Designing a minibinder against ribosome-recycling factor

The target is ribosome-recycling factor from Brucella suis: MSDAFDINDLKRRMEGAVNALKHDLGGLRTGRASASLLEPITIEAYGSTMPINQVANISVPESRMLSVSVWDKSMVGAVERAIRDSGLGLNPITDGMTLRIPLPELNEQRRKELVKIAHQYAEQGRIAARHVRRDGMDQLKKLEKDSVISQDESRVLSEKVQKLTDDTIAEMDKIVAVKEGEIMQV

The starting binder is: ESLEERLKREAKEEFERLAKKHAGEKDAEARHAKIFNEGRKIQLEYPTKEEFQFFSKHFIQFLAAYKESQ

Modelled complex:
Amino acid sequence: MSDAFDINDLKRRMEGAVNALKHDLGGLRTGRASASLLEPITIEAYGSTMPINQVANISVPESRMLSVSVWDKSMVGAVERAIRDSGLGLNPITDGMTLRIPLPELNEQRRKELVKIAHQYAEQGRIAARHVRRDGMDQLKKLEKDSVISQDESRVLSEKVQKLTDDTIAEMDKIVAVKEGEIMQV
Amino acid sequence: ESLEERLKREAKEEFERLAKKHAGEKDAEARHAKIFNEGRKIQLEYPTKEEFQFFSKHFIQFLAAYKESQ
């Protein structure tokens, strides 16, 4: 059974779809602070370009505040400018070697836009999971047709593939519901 | 010894090695850049985010202190 059909391969692909969804949702600004918001921002130091997290700690002291503690005072100005010029609408406040970055509240229109995008990402994830299910079911039909597995074995494995898919979609729905709540929280 | 204490010790060892290695470079800006950039290559060899951040924090702080002592 395990030699002919590898359900763990399908599980890995399902997990990949969930992780892609988490990654896409992590890029949505929710009005709640997350260190990931600053990840695309780079600075130049000593002739090299690097992410902020290679020269500073990024922390979230409050739900709508980021804190960036720069390790070398000579780099504070570069980090501040990179954040200000990022196009994310961030206005850092410098306090010594620490930058405090308040996040403004999202207006209702922007919240609705982000919810729509979150649901688009969720649908992409569900489609990916259903594609993995289809591939798995097609593999089982071929193995049964070729008499590599019995009809009873094919039925048992198909039920496992369906359950894996249902569990994956439920996890995706839960992840999106949490993100939607974060977006709508005032 | 905590994880941060270990990485601080390792950063100090590597910083001192690199500062000695480049002591002959008379242009201070070039010397500091060589030390920084070689330290960054070491930083990237650490397997976890926590480890490379602890190393980088202390290495950069040692370099900052070195620059002020010059």
């Amino acid at each position: 059974m395990s030699d002919a059909f590898d359900i763990n391969d399908l599980k890995r692909r399902m997990e990949g779809a969930v992780n892609a969804l988490k990654h896409d949702l992590g890029g949505l600004r929710t009005g709640r602070a997350s260190a990931s918001l600053l990840e695309p921002i780079t600075i130049e130091a000593y002739g090299s370009t690097m992410p902020i997290n290679q020269v500073a700690n990024i922390s979230v002291p409050e739900s709508r505040m980021l804190s960036v503690s720069v390790w070398d005072k000579s780099m504070v100005g570069a980090v501040e400018r990179a954040i200000r010029d990022s196009g994310l609408g961030l206005n850092p406040i410098t306090d010594g070697m620490t930058l405090r970055i308040p996040l403004p509240e999202l207006n209702e229109q922007r919240r609705k836009e982000l919810v729509k995008i979150a649901h688009q990402y969720a649908e992409q994830g569900r489609i990916a999971a259903r594609h993995v299910r289809r591939d798995g079911m097609d593999q089982l039909k071929k193995l049964e047709k070729d008499s590599v597995i019995s009809q009873d074995e094919s039925r048992v494995l198909s039920e496992k593939v369906q359950k894996l898919t249902d569990d994956t979609i439920a996890e995706m729905d839960k992840i999106v519901a949490v993100k939607e709540g974060e977006i709508m929280q005032v | 010894e905590s994880l941060e204490e270990r990485l601080k010790r390792e950063a100090k060892e590597e910083f001192e090695r690199l500062a000695k290695k480049h002591a002959g470079e008379k242009d201070a800006e070039a010397r500091h850049a060589k030390i920084f950039n070689e330290g960054r290559k070491i930083q990237l060899e650490y397997p976890t985010k926590e480890e490379f951040q602890f190393f980088s924090k202390h290495f950069i702080q040692f370099l900052a202190a070195y620059k002020e002592s010059q």

All structures and binding outcomes here are computed by a model, and none is measured.

Step 1 makes three replacements in the starting binder, our first reference: Glu45Lys, Ile60Val and Leu63Phe. Glu45, in helix 2, has no stable target contact. In helix 3, Ile60 rests against target Val55, Trp71 and Asp72, while Leu63 grazes target Tyr46. The variant is predicted to bind more strongly and becomes the reference. Phe63 packs against Tyr46, Val60 keeps only Trp71, and Lys45 stays unengaged. Pairing aromatic rings plausibly helps, though this step cannot apportion credit.

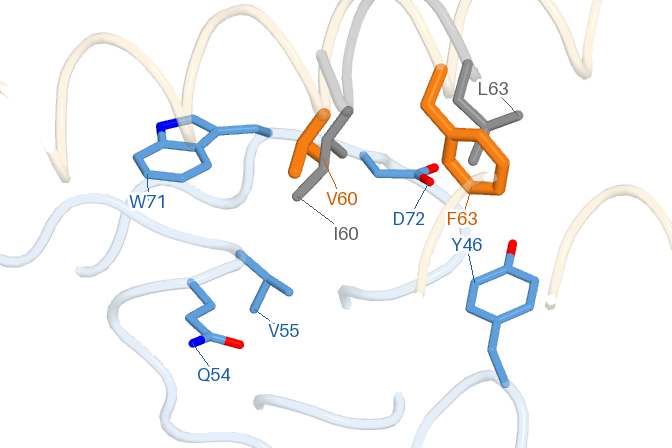
Ile60Val and Leu63Phe near target Tyr46, Val55, Trp71 and Asp72, with old side chains gray, new ones orange and target residues blue. Dashes in these pictures mark polar contacts in a single prediction; only those that persist from model to model count as bonds in the text.

Step 2 tries Lys49Ala in helix 3, where the lysine brushes target Glu39. The model finds this unfavorable for binding, so Lys49 stays. Alanine makes no lasting contact, and binder Phe52 leaves target Gln54, although other contacts form. Losing a loose attraction between opposite charges may explain the cost.

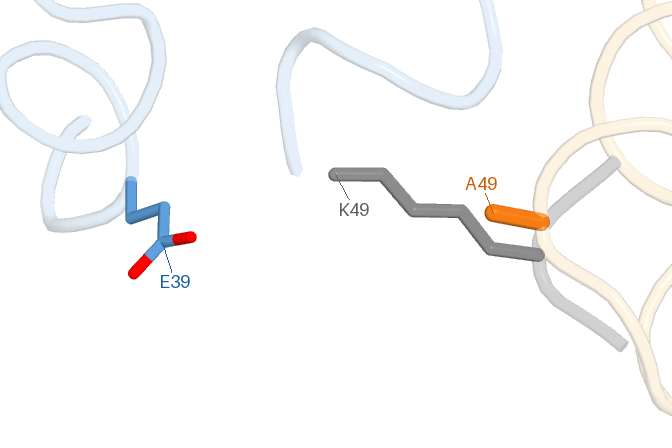
Lys49Ala beside target Glu39.

Step 3 tries Gln43His in helix 2, where the glutamine just reaches target Gln54. Predicted binding moves slightly downward, and the reference stands. Histidine finds no steady partner, and elsewhere a salt bridge from binder Glu68 to target Lys73 gives way to one from binder Lys49 to target Glu39. These mixed shifts offer no clear cause.

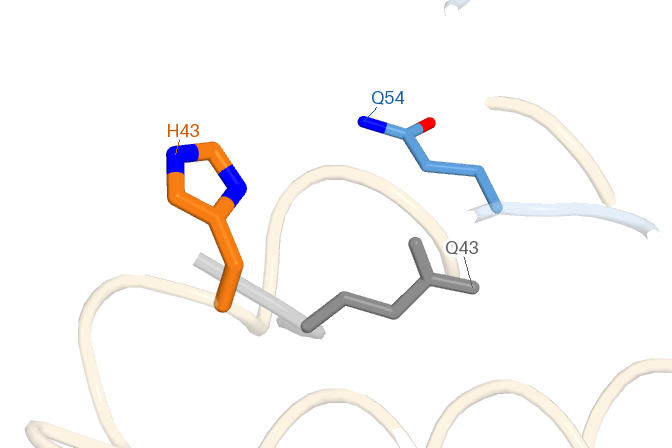
Gln43His beside target Gln54.

Step 4 combines Phe52Gln, Gln61Lys and Phe63Leu in helix 3. Phe52 lies against target Asn53 and Gln54, Gln61 grazes target Trp71, and Phe63 meets target Tyr46. The variant is expected to keep roughly the affinity of the reference and is not adopted. Gln52 disengages, Lys61 leans on Trp71, and Leu63 still meets Tyr46. An unchanged total can conceal opposing effects.

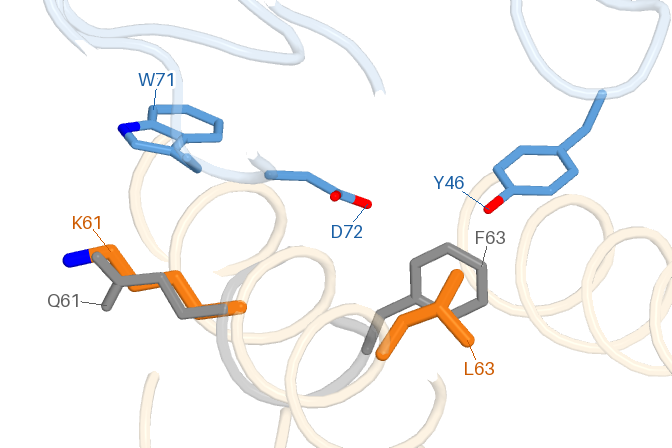
Phe63Leu and Gln61Lys near target Tyr46, Trp71 and Asp72.

Step 5 introduces Ala33Met in helix 2 with Lys57Met and Phe63Val in helix 3. Ala33 and Phe63 both contact target Tyr46, and Lys57 lies along target Trp71. Modelled binding is weaker than in the reference, so none is kept. Both methionines preserve the old contacts, but Val63 hardly reaches Tyr46. The short valine is a reasonable suspect, though it is not tested alone.

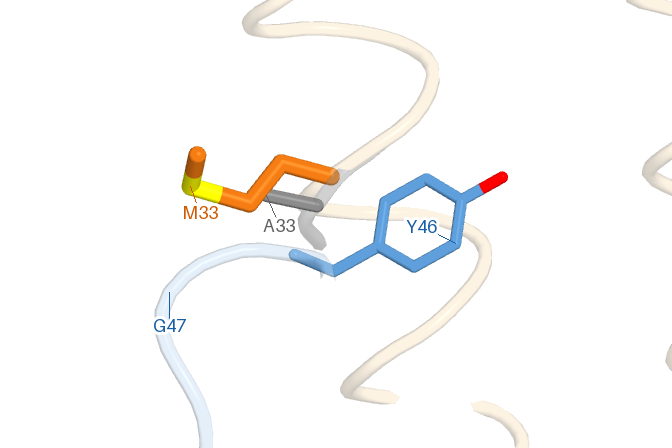
Ala33Met near target Tyr46 and Gly47.

Step 6 makes Phe63Leu alone, replacing the ring that sits against target Tyr46. This is predicted to be unfavorable, and Phe63 remains. Leucine still touches Tyr46, so merely reaching it seems insufficient: a broad aromatic ring probably fits the tyrosine better than a branched aliphatic group. This suggests that another replacement offsets the leucine in step 4.

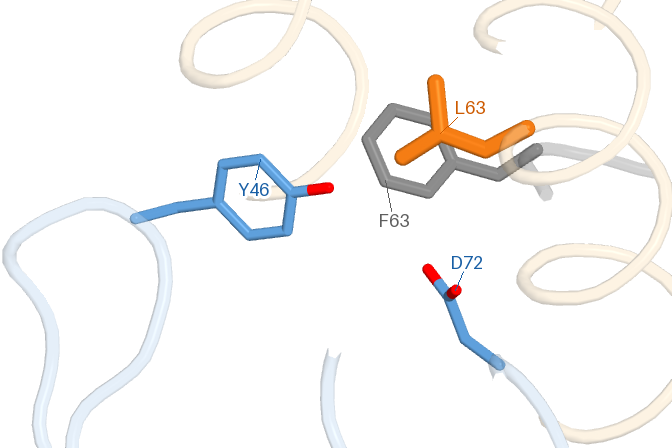
Phe63Leu near target Tyr46 and Asp72.

Step 7 makes Phe52Gln alone, changing the residue that covers target Asn53 and Gln54. Per the model, binding edges upward, giving a new reference. Gln52 has no persistent contact, but binder Gln53 and Ser56 now hydrogen-bond to the backbone of target Asn53 and Gln54, respectively. Removing a bulky ring from this polar patch may let its neighbors settle into those bonds.

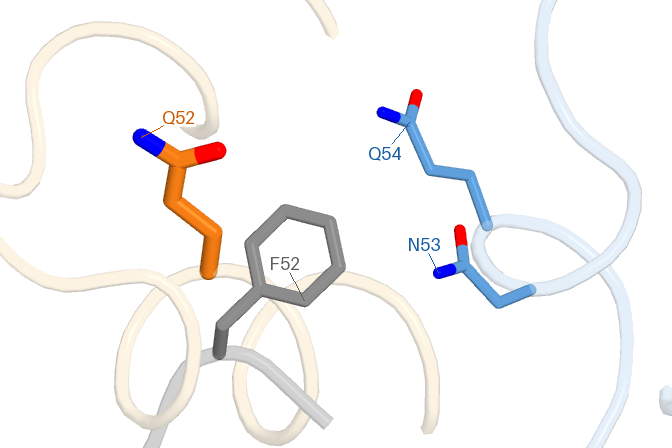
Phe52Gln near target Asn53 and Gln54.

Step 8 combines Arg40Asn in helix 2 with Ser56Ala and Lys67His in helix 3. Arg40 lies against target Met50 and hydrogen-bonds to target Gln54, whose backbone also bonds with Ser56. Lys67 hydrogen-bonds to target Tyr46 and Ser74 and forms a salt bridge with target Asp72. The variant is predicted to lose a great deal of affinity and is discarded. The model cannot place it reliably, so its contacts are unknown. Shorter side chains and lost positive charge probably break several polar links at once.

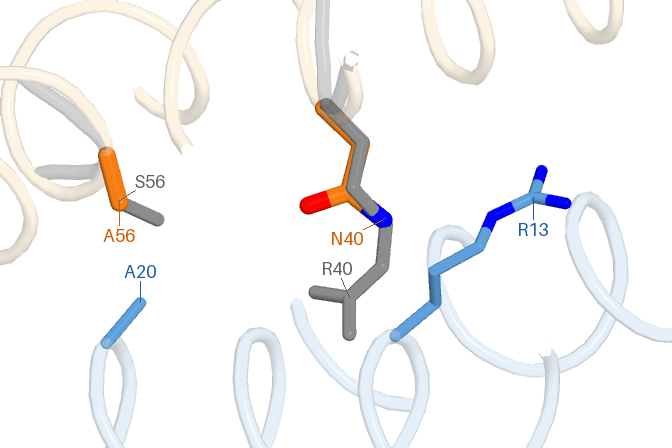
Arg40Asn and Ser56Ala with target Arg13 and Ala20, the previous binder overlaid on the variant's pose.

Step 9 tries Phe36Leu in helix 2, where the ring nestles among target Ala45, Tyr46, Met50 and Met75. Computed binding is far weaker than in the reference, so Phe36 stays. No trustworthy arrangement of the complex emerges. Since leucine is also hydrophobic, this patch appears to need the size and flat shape of the ring.

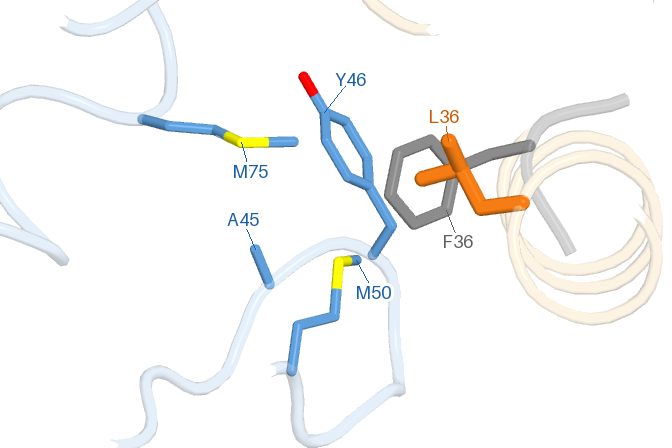
Phe36Leu among target Ala45, Tyr46, Met50 and Met75.

Step 10 brings His32Phe in helix 2 together with Lys57Phe and Ala64Asn in helix 3. The old residues touch target Tyr46, Trp71 and Asp72, respectively. The set is predicted to be highly unfavorable and is dropped. The binder's placement becomes uncertain, so contacts cannot identify the cause. Each new side chain adds bulk, making crowding one possibility.

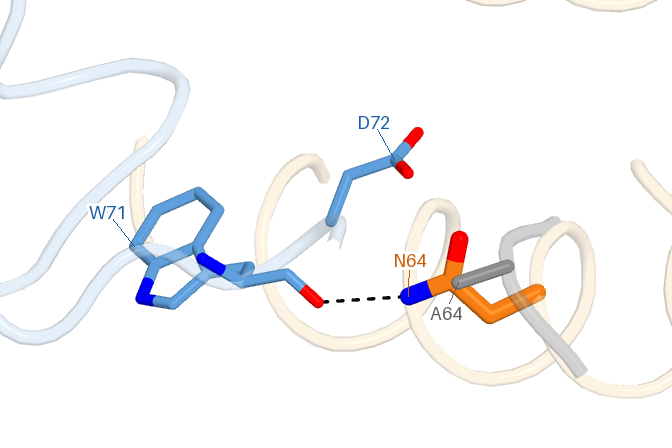
Ala64Asn near target Trp71 and Asp72.

Step 11 pairs Arg40Tyr with Val60Ile. Arg40 engages target Met50 and Gln54, while Val60 touches only target Trp71. Modelled binding moves slightly upward, and the pair enters the reference. Tyr40 rests on target Ser48 and Met50 without the hydrogen bond to Gln54, and Ile60 regains target Val55 and Asp72. Either change in packing could account for the gain.

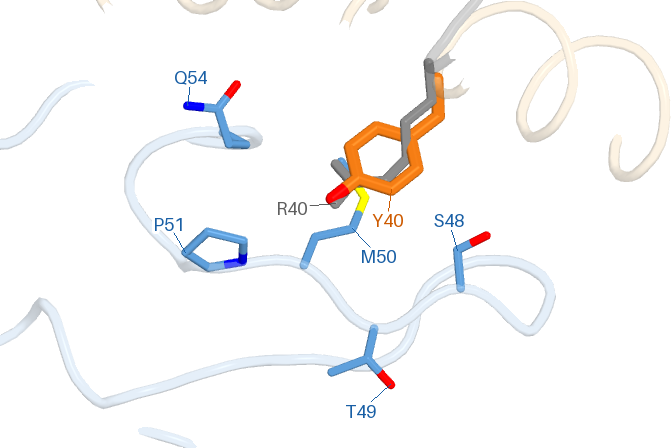
Arg40Tyr near target Ser48, Met50 and Gln54.

Step 12 applies Tyr40Arg, replacing the ring lying on target Ser48 and Met50. The variant is expected to gain affinity and becomes the reference. Arginine keeps Met50 and hydrogen-bonds to target Gln54 and the backbone of target Thr49. Its long stem and polar tip seem to suit this mixed surface better. The design differs from that of step 7 only by Ile60, so isoleucine is favored over valine, probably because its extra carbon fills more space. Step 11 thus appears to improve despite its tyrosine.

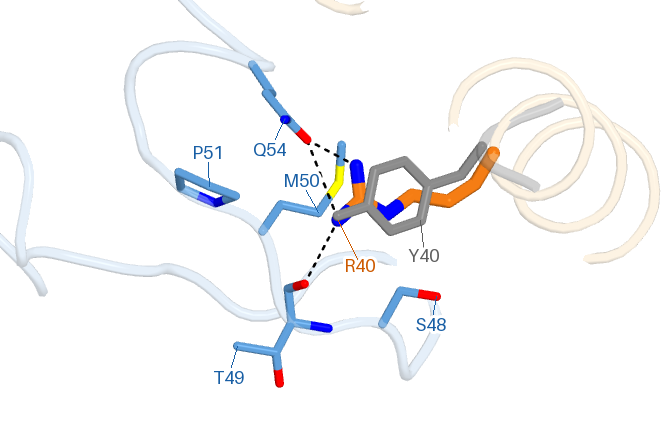
Tyr40Arg near target Thr49, Met50 and Gln54.

Step 13 combines Asn37Lys, Arg40Tyr and Phe63Leu. Asn37, in helix 2, hydrogen-bonds to target Ser48 and the backbone of target Tyr46. Arg40 holds target Thr49, Met50 and Gln54, and Phe63 sits against Tyr46. Predicted binding is much weaker, and the reference is unchanged. Lys37 touches target Gly47, Tyr40 lies on Met50 and Gln54, and Leu63 retains Tyr46, but the hydrogen bonds from binder positions 37 and 40 vanish. Tyr40 and Leu63 each fare worse in single comparisons, so Lys37 cannot take all the blame.

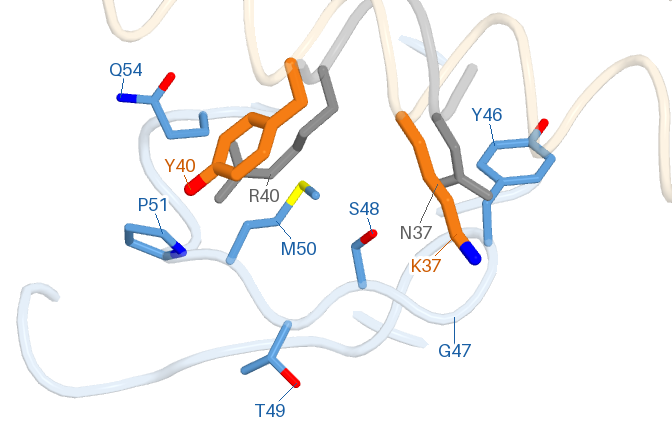
Arg40Tyr and Asn37Lys near target Tyr46, Gly47, Ser48, Met50 and Gln54.

Step 14 makes His22Phe in helix 1 and Lys45Gln in helix 2, at positions with no regular target contact. The model rates the pair as probably unfavorable, and it is not kept. Neither new residue engages the target, so the contacts leave this possible loss unexplained.

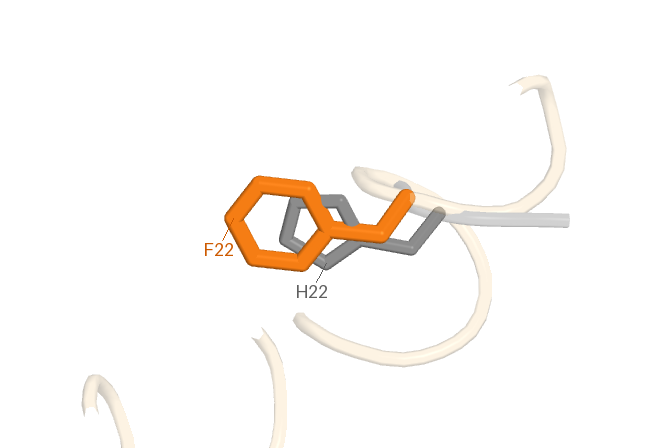
His22Phe, with no target residue close enough to draw.

Step 15 tries Asn37Thr, altering the side chain that bonds to target Ser48 and the backbone of target Tyr46. Computed binding moves downward, so Asn37 stays. Threonine only skims those residues and makes neither hydrogen bond. Although polar, it probably lacks the reach and geometry of the asparagine amide.

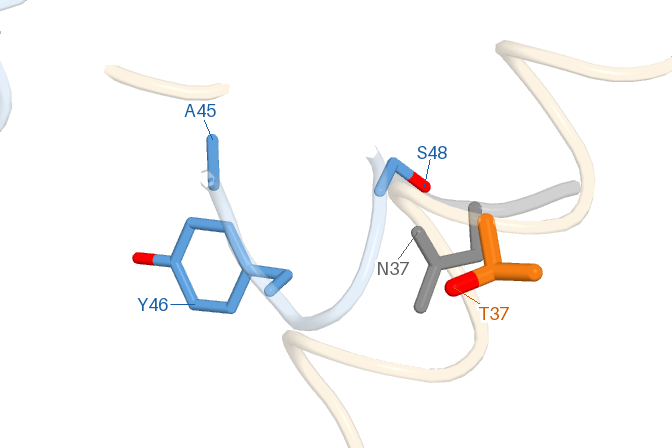
Asn37Thr near target Ala45, Tyr46 and Ser48.

Step 16 places Ala33Arg, Arg40Leu and Leu44Glu along helix 2. Ala33 touches target Tyr46, Arg40 engages target Thr49, Met50 and Gln54, and Leu44 has no stable target partner. The variant is predicted to lose affinity and is set aside. Arg33 keeps Tyr46 and Glu44 remains free, while Leu40 retains only Met50. Binder Gln43 and Ser56 also lose their hydrogen bonds to Gln54. Loss of this polar network is a likely cause, though no replacement is isolated.

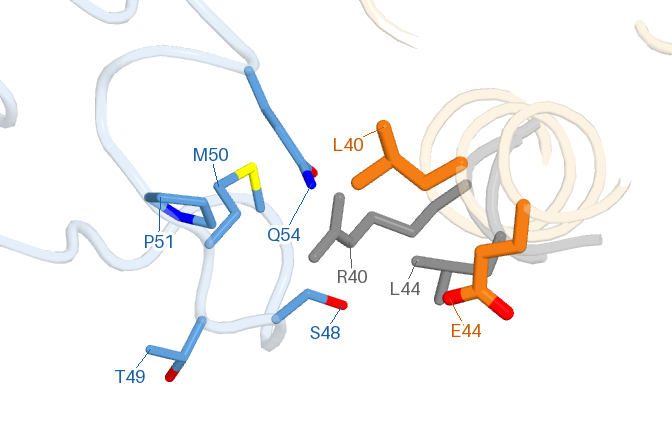
Arg40Leu and Leu44Glu near target Thr49, Met50 and Gln54.

The best design overall is the reference from step 12: ESLEERLKREAKEEFERLAKKHAGEKDAEARHAKIFNEGRKIQLKYPTKEEQQFFSKHFIQFFAAYKESQ

It carries Glu45Lys, Phe52Gln and Leu63Phe, has a confidently modelled interface, and is predicted to bind far better than the start. Single comparisons support Gln52 and Phe63, while the contribution of Lys45 remains unresolved.

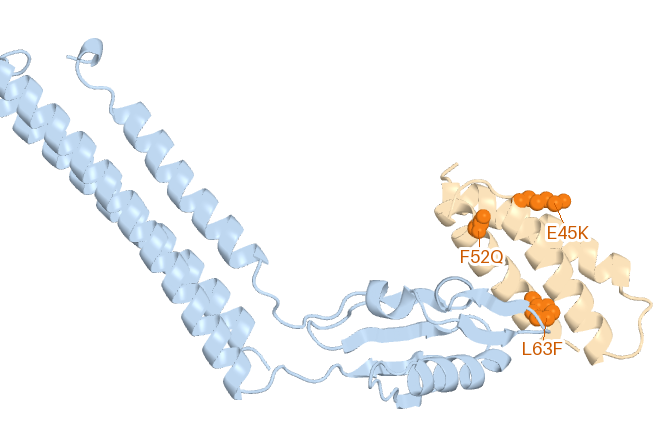
The final complex, with the target pale blue, the binder pale orange and side chains that differ from the start as orange spheres.

The predictions favor a binder whose helices 2 and 3 surround target Tyr46 and cover the nearby nonpolar surface. That calls for phenylalanine at binder positions 36 and 63, especially 36, which also reaches target Met50 and Met75, and for isoleucine at 60 against target Val55, Trp71 and Asp72.

Around this packing, they favor polar side chains with suitable reach: Asn37 for target Ser48 and the Tyr46 backbone, and Arg40 for target Gln54 and the Thr49 backbone. Glutamine is slightly preferred to phenylalanine at binder position 52, and lysine is preferred to alanine at 49. Binder Ser56, bonding to the backbone of target Gln54, and Lys67, pairing with target Asp72, look worth keeping, though they are changed only in a group.

The predictions discourage shrinking the hydrophobic anchors or giving up the hydrogen bonds at binder positions 37 and 40, even where some contact survives. They also disfavor the bulkier combination tried at binder positions 32, 57 and 64.